# Antibody mutations against an HTH cro/C1-type protein

The target is an HTH cro/C1-type domain-containing protein from Bacillales.

Target sequence: MGKIKSNLHILMGEKKIRSINQLSKDTGISRPTLTRIYNDQSDRIEFETIYKLCNFFECSIGELFTIVEDDQE

Starting antibody Fv, numbered sequentially along each chain: VH: EVQLVESGGGLVQPGGSLRLSCAASGFTLGDAPVHWVRQAPGKGLEWVASIFTFFGLTSYADSVKGRFTISADTSKNTAYLQMNSLRAEDTAVYYCARKGRLSSRSGRRSYYWGQGTLVTVSS VL: DIQMTQSPSSLSASVGDRVTITCRASQSNEYIFAWYQQKPGKAPKLLIYSADTLQSGVPSRFSGSRSGTDFTLTISSLQPEDFATYYCQQKDDMKLTFGQGTKVEIK

Modelled complex:
């Protein structure tokens, strides 16, 4: 079963954005939403949030999120 | 590797039309914004238009709005700038530019520019 | 639309000089800021992104800083290959804005 992981930490590191608060100001996305994405704790995400992040980081959705395989239980 | 190649520049009369192409290799062009930037002889850089094909979004500078249309053909991995109602002040070298893809080996990405294509609008 | 006021428009300097170029944005909500170097007949080359982060392969003599809407590019010890025109650039959503450019010439 696949699991979605965010690369938000990688993209933030590339741009030297050191805080969720700064990213929230830069993108207009709420801090709770960004925190959930950063920690891989989102159950769902709005398309507008995906666009804002992809446009801000100039990346694809597949670069923002990756699918990793979990071990079977 | 990643490459952007502009083409389609040339000499055209005022009021005429020209279509520029920006062909990409080494990545899917529409997965990030593509920008057209121009530079008139002896002048600075001026943004013209951008397209983010995956989201179907475009943006234009006020100086070209209504006259230029940016588009892309995903099957050809190519962006286009259709330039209509050309004026002498549109004379410039036209560049396309796009950020490179994220590599699994590095969180660092290059920003790629083509070589430019010259558009001359003259009687 | 965001305006970028870059200064000076040109300067003359000798090898080894410290050079400082400034750029002021008209609005405080710029989220992406870059510096480009351009030599005659060549496409622009990214030097600095995110206001202060060197692009890969750019010498450490280049540095950038930001204070609100004020951005600075510094070359600590000018080299022969640094004689070029420099542009600041910002991005707001899908719109790009460039400064007018600063031509750095050999004294």
């Amino acid at each position: 079963m696949g699991k979605i992981k965010s690369n938000l930490h990688i993209l933030m590191g590339e741009k030297k954005i050191r805080s969720i608060n700064q990213l929230s100001k830069d993108t207009g996305i709420s801090r709770p939403t960004l925190t959930r994405i950063y920690n891989d704790q989102s159950d769902r995400i709005e398309f507008e949030t995906i666009y804002k992040l992809c446009n801000f980081f100039e990346c694809s959705i597949g670069e923002l999120f990756t699918i990793v395989e979990d071990d079977q239980e | 590797e990643v490459q952007l190649v502009e083409s389609g520049g040339g000499l055209v009369q005022p009021g005429g039309s020209l279509r520029l192409s920006c062909a990409a290799s080494g990545f899917t062009l529409g997965d990030a914004p593509v920008h057209w930037v121009r530079q008139a002889p002896g002048k600075g850089l001026e943004w013209v238009a951008s397209i983010f094909t995956f989201f179907g979004l475009t943006s234009y500078a006020d100086s070209v709005k209504g006259r230029f249309t940016i588009s892309a053909d995903t099957s050809k991995n190519t962006a286009y700038l259709q330039m209509n109602s050309l004026r002498a002040e549109d004379t410039a070298v036209y560049y396309c530019a796009r950020k490179g893809r994220l590599s699994s080996r590095s969180g660092r990405r290059s920003y790629y520019w083509g070589q430019g294509t010259l558009v001359t609008v003259s009687s | 639309d965001i305006q970028m006021t870059q200064s000076p428009s040109s300067l003359s300097a000798s090898v080894g000089d410290r050079v400082t170029i400034t750029c002021r944005a008209s609005q405080s909500n710029e989220y992406i800021f870059a510096w480009y170097q351009q030599k005659p007949g060549k496409a622009p080359k990214l030097l600095i992104y995110s206001a202060d982060t060197l692009q890969s392969g750019v010498p450490s003599r280049f540095s950038g800083s930001r204070s609100g809407t004020d951005f600075t590019l510094t070359i600590s010890s000018l080299q022969p290959e640094d004689f070029a025109t420099y542009y600041c650039q910002q991005k707001d959503d899908m719109k790009l804005t460039f400064g007018q450019g600063t031509k750095v010439e050999i004294k």

All structures and binding changes described here were predicted by computer, and none was measured in the lab.

## Heavy R109K + light K91R

This double mutant was predicted to weaken binding. Heavy Arg109 in CDR-H3 had formed a salt bridge with target Glu14 and hydrogen bonds to the backbone of target Phe57 and Glu58. Lysine, with a shorter reach and fewer donors, lost the salt bridge and the Phe57 bond. Light Arg91 in CDR-L3 gained a salt bridge with target Glu58 but sat near the like charge of target Lys15. This mutant alone could not separate the two effects, and the starting design remained the current lead.

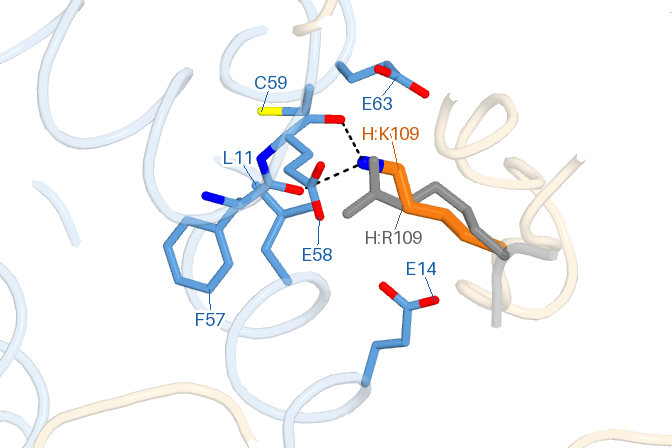
Heavy R109K near target Glu14, Phe57 and Glu58, with the old side chain in gray, the new one in orange and target residues in blue. Only one of the repeated predictions is pictured each time, with dashes for its possible hydrogen bonds; the text counts only contacts that most of the models share.

## Light M94L

Light M94L left predicted binding essentially unchanged. Methionine and leucine at this CDR-L3 position both only grazed target Tyr51 and Asn55, so exchanging one hydrophobic side chain for another probably had little to act on. The current lead was retained.

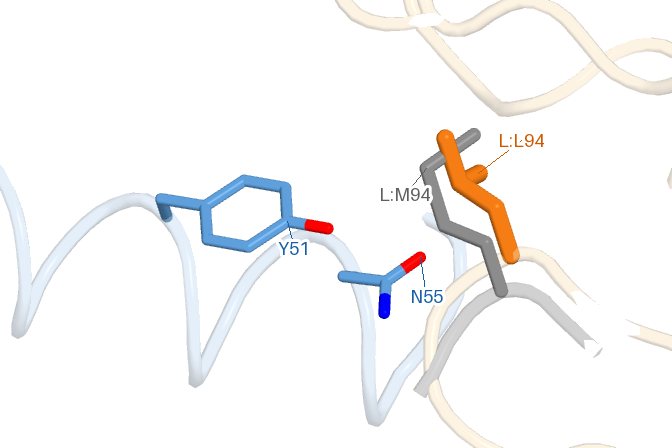
Light M94L beside target Tyr51 and Asn55.

## Heavy Y111H + light K91Y

With these two mutations, the modelled interaction got weaker. Heavy Tyr111 in CDR-H3 had rested against target Glu58 and hydrogen-bonded to it, whereas the smaller histidine made no lasting contact. Light Tyr91 preserved the lysine's contacts with target Asn55 and Glu58. Elsewhere, heavy Lys99 gained a salt bridge with target Glu58, while heavy Arg109 lost its backbone bond to target Glu14. Losing the heavy tyrosine was a plausible, unproven cause, and the pair was dropped.

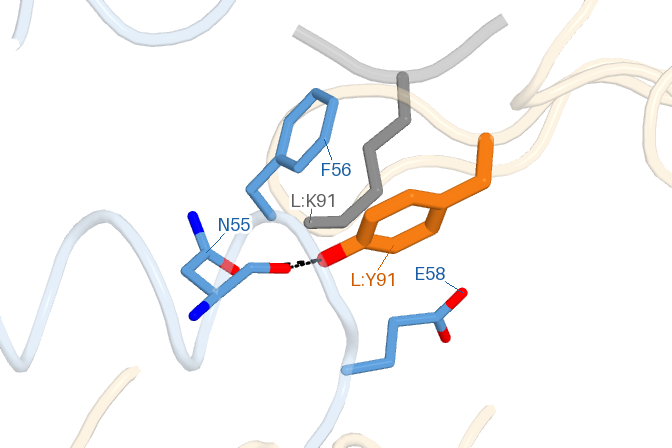
Light K91Y with target Asn55, Phe56 and Glu58.

## Light K91R

On its own, light K91R was predicted to strengthen binding, and it became the current lead. Arginine kept the lysine's hydrogen bonds to target Asn55, then added a bond to the backbone of target Phe56 and a salt bridge with target Glu58. Its broad guanidinium group can serve several oxygen atoms at once, which seemed to suit this spot where a helix gives way to a loop.

The gain came even though light Ile32 lost contact with target Phe56. It also pointed to heavy R109K as the likely liability in the first mutant.

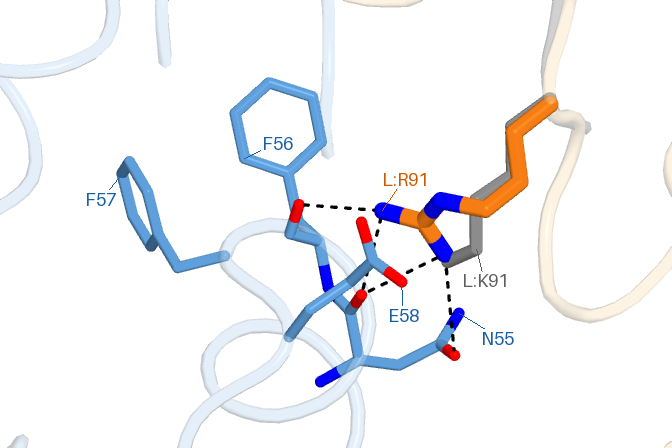
Light K91R with target Asn55, Phe56, Phe57 and Glu58.

## Heavy G107R + heavy Y111R

This CDR-H3 pair scored below the current lead and was set aside. Heavy Arg107 reached target Ile10, which glycine had only brushed. Heavy Arg111 exchanged the tyrosine's hydrogen bond and close fit against target Glu58 for a salt bridge. Light Arg91 already paired with that glutamate, so another positive charge may have been a poor substitute for the ring, although the loss of glycine could also have mattered.

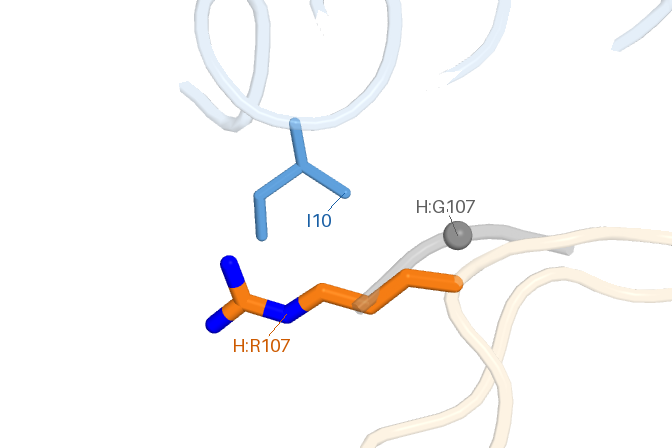
Heavy G107R next to target Ile10.

## Heavy R105Y

Heavy R105Y scored about level with the current lead, which stayed in place. Neither residue made a persistent target contact from this part of CDR-H3, probably explaining why such a large change in chemistry mattered so little.

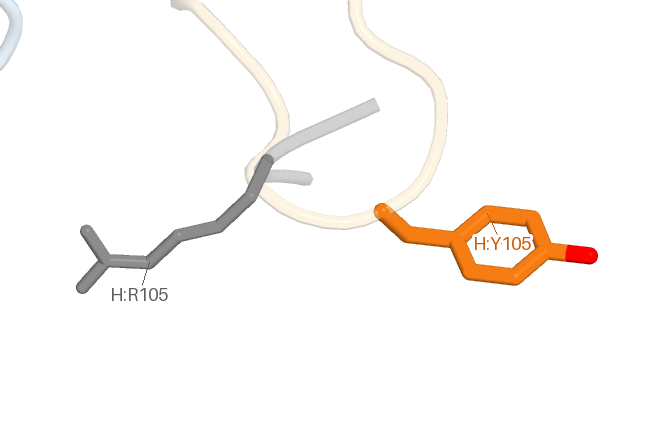
Heavy R105Y, with the old binder laid onto the new pose and no target residue close enough to draw.

## Heavy A32S + light R91G

This mutant was predicted to diminish binding sharply and was discarded. No reliable bound structure emerged, so only the old contacts could be read. Heavy Ala32 in CDR-H1 had lain at the fringe of target Glu58 and Cys59, while light Arg91 had bonded to target Asn55, Phe56 and Glu58. Removing that whole side chain was the likelier cause, though the serine was never tested separately.

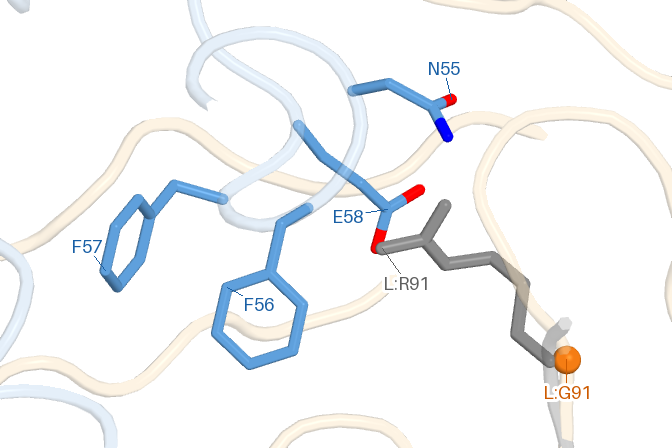
Light R91G laid onto the earlier design's pose, near target Asn55, Phe56 and Glu58.

## Heavy L102N + heavy Y111L

The modelled interaction became far weaker with this pair, which was not kept. Again, the complex could not be placed with confidence. Heavy Leu102 in CDR-H3 had nestled against target Ile10, Leu11 and Glu63, a partly hydrophobic surface likely to suit polar asparagine poorly. Leucine at heavy 111 lacked the hydroxyl that tyrosine offered target Glu58. Either loss, or both, could have been responsible.

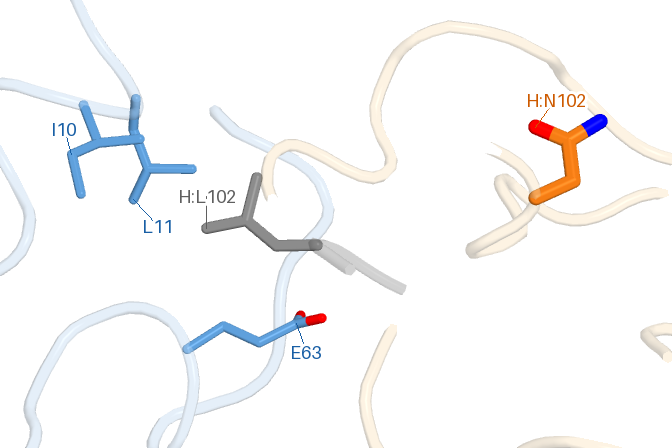
Heavy L102N laid onto the earlier design's pose, near target Ile10, Leu11 and Glu63.

## Light Y49R

Light Y49R, a framework mutation, was predicted to weaken binding. Tyrosine had made only slight contact with target Glu14 in the current lead, and arginine formed a hydrogen bond to its backbone but no salt bridge. Meanwhile, heavy Tyr111 no longer lay snugly against target Glu58. The new bond may therefore have come at the cost of a more useful contact, and tyrosine was retained.

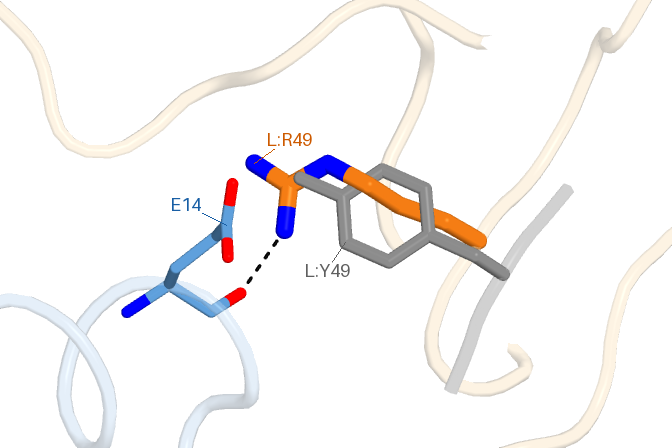
Light Y49R beside target Glu14.

## Light Y31N

Predicted binding hardly moved with light Y31N in CDR-L1. Both residues touched target Ile17 and bonded to target Lys15 through their own backbone. Asparagine gave up the ring's contact with target Gln22 and gained a hydrogen bond to target Asp26, apparently an even trade. The current lead stood.

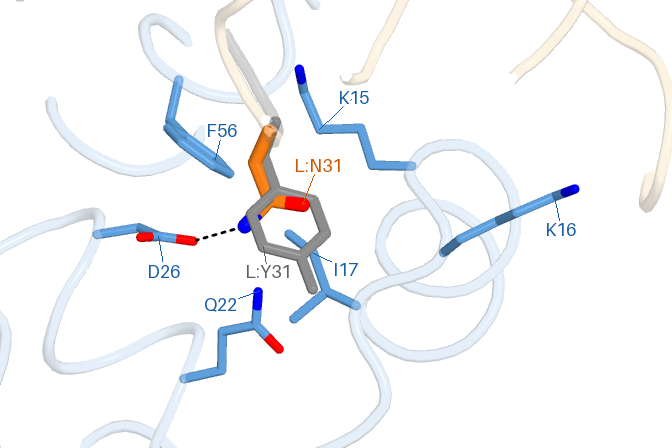
Light Y31N among target Lys15, Ile17, Gln22 and Asp26.

## Light T53I

Light T53I in CDR-L2 made no clear difference to the modelled interaction and was not adopted. Threonine had leaned against target Lys16, and isoleucine extended that contact to target Lys15. However, light Ser50 lost its hydrogen bond to the backbone of target Lys15, which may have cancelled any benefit.

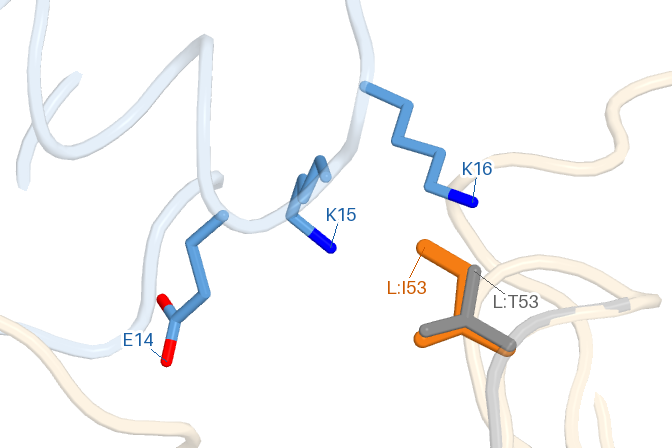
Light T53I with target Lys15 and Lys16.

## Heavy L57V + light M94L

Together, these mutations were predicted to boost binding, and both entered the current lead. Heavy Val57 in CDR-H2 lay against target Tyr51 as leucine had, and light Leu94 only skimmed target Tyr51 and Asn55. The contacts did not explain the gain. Light M94L had been neutral in the starting design, which hinted at a role for valine, but heavy L57V was never tested alone and the combination may have mattered.

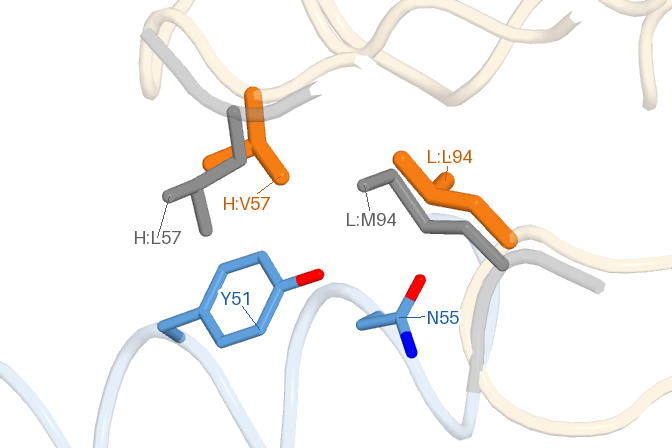
Heavy L57V + light M94L around target Tyr51 and Asn55.

## Heavy F55W

Heavy F55W scored much the same as the current lead and was not carried forward. Phenylalanine at this CDR-H2 position had covered target Ile50, Tyr51 and Cys54. Tryptophan kept the first two and traded Cys54 for target Ile61, suggesting that this hydrophobic helical surface could accommodate either ring.

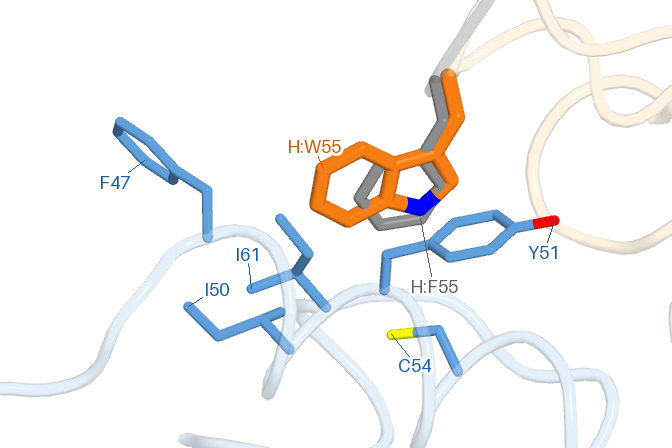
Heavy F55W with target Ile50, Tyr51, Cys54 and Ile61.

## Heavy R101P

The modelled interaction was about as strong with heavy R101P as without it. Arginine and proline both sat at the edge of contact with target Glu63. CDR-H3 apparently tolerated the lost charge and stiffer backbone here, but the current lead did not change.

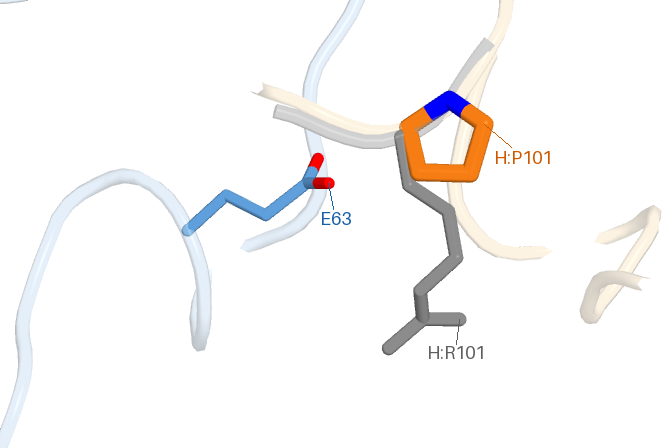
Heavy R101P near target Glu63.

## Heavy G107L + light K95S

This mutant scored below the current lead and was dropped. Heavy Leu107 made contact with target Ile10, while light position 95 in CDR-L3 had no steady target contact as either lysine or serine. The contacts offered no clear reason for the decline. Both mutants that replaced heavy Gly107 reached target Ile10 yet fared worse, so the loop may have needed glycine's flexibility, although each carried a second mutation.

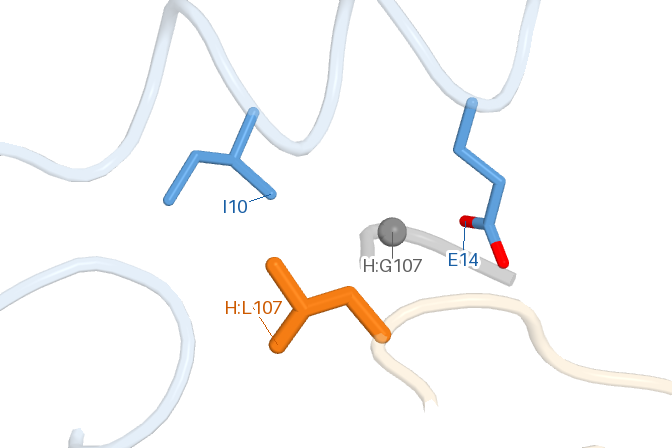
Heavy G107L with target Ile10 and Glu14.

## Heavy F52W

Heavy F52W was predicted to weaken binding greatly, so phenylalanine stayed. Tryptophan kept the contacts of this CDR-H2 position with target Cys54 and Asn55 and added target Tyr51. Yet heavy Val57 lost target Tyr51, heavy Phe55 lost target Ile50, and heavy Lys99 lost its salt bridge with target Glu14. New contacts from light Tyr31 evidently did not compensate. The larger ring probably crowded its neighbours and shifted the fit across the interface.

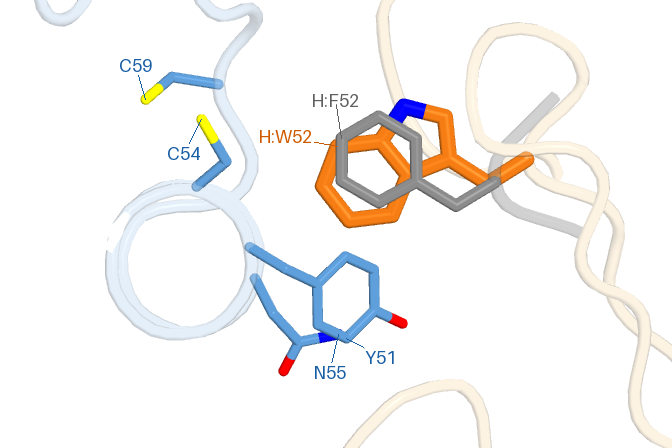
Heavy F52W with target Tyr51, Cys54 and Asn55.

## The final design

The best design carried heavy L57V + light K91R + light M94L. It scored far above the starting design, and its interface was predicted with confidence.

Final sequence: VH: EVQLVESGGGLVQPGGSLRLSCAASGFTLGDAPVHWVRQAPGKGLEWVASIFTFFGVTSYADSVKGRFTISADTSKNTAYLQMNSLRAEDTAVYYCARKGRLSSRSGRRSYYWGQGTLVTVSS VL: DIQMTQSPSSLSASVGDRVTITCRASQSNEYIFAWYQQKPGKAPKLLIYSADTLQSGVPSRFSGSRSGTDFTLTISSLQPEDFATYYCQQRDDLKLTFGQGTKVEIK

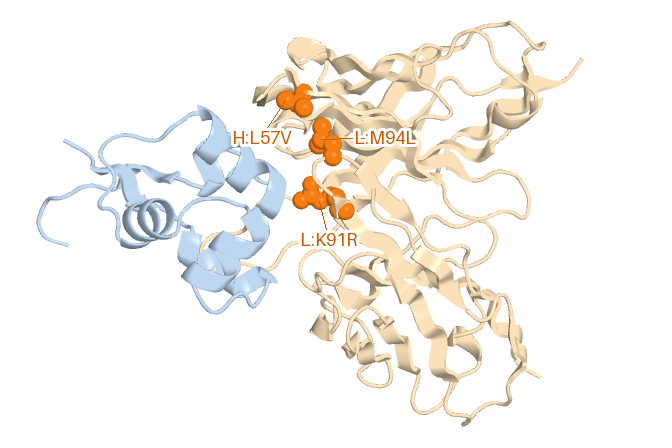
The final complex, with the target in pale blue, the binder in pale orange and side chains that differ from the start as orange spheres.

## What this target wants from a binder

The predictions favored a well-fitted polar network around target Glu14, Asn55 and Glu58. Arginine at light 91 had the most direct support, bridging the Glu58 carboxylate and nearby backbone oxygens. Arginine at heavy 109 linked target Glu14 to the same region, and tyrosine at heavy 111 gave target Glu58 both a ring and a hydrogen bond. Every mutant replacing either heavy residue scored lower, though always with a second mutation present.

Hydrophobic side chains carried the flanks. Heavy Phe52, Phe54, Phe55 and Val57 covered target Ile50, Tyr51, Cys54 and Ile61, with valine favored in combination with light Leu94. Heavy Leu102 covered target Ile10 and Leu11. Size depended on position, since tryptophan was tolerated at heavy 55 but strongly disfavored at heavy 52.

The predictions also argued against arginine at light 49 and, less certainly, against bulky residues at heavy 107 or asparagine at heavy 102. Heavy 101 and 105 and light 31 and 53 accepted the substitutions tried without benefit. Overall, the predictions favored adding a contact only when the important ones around it survived.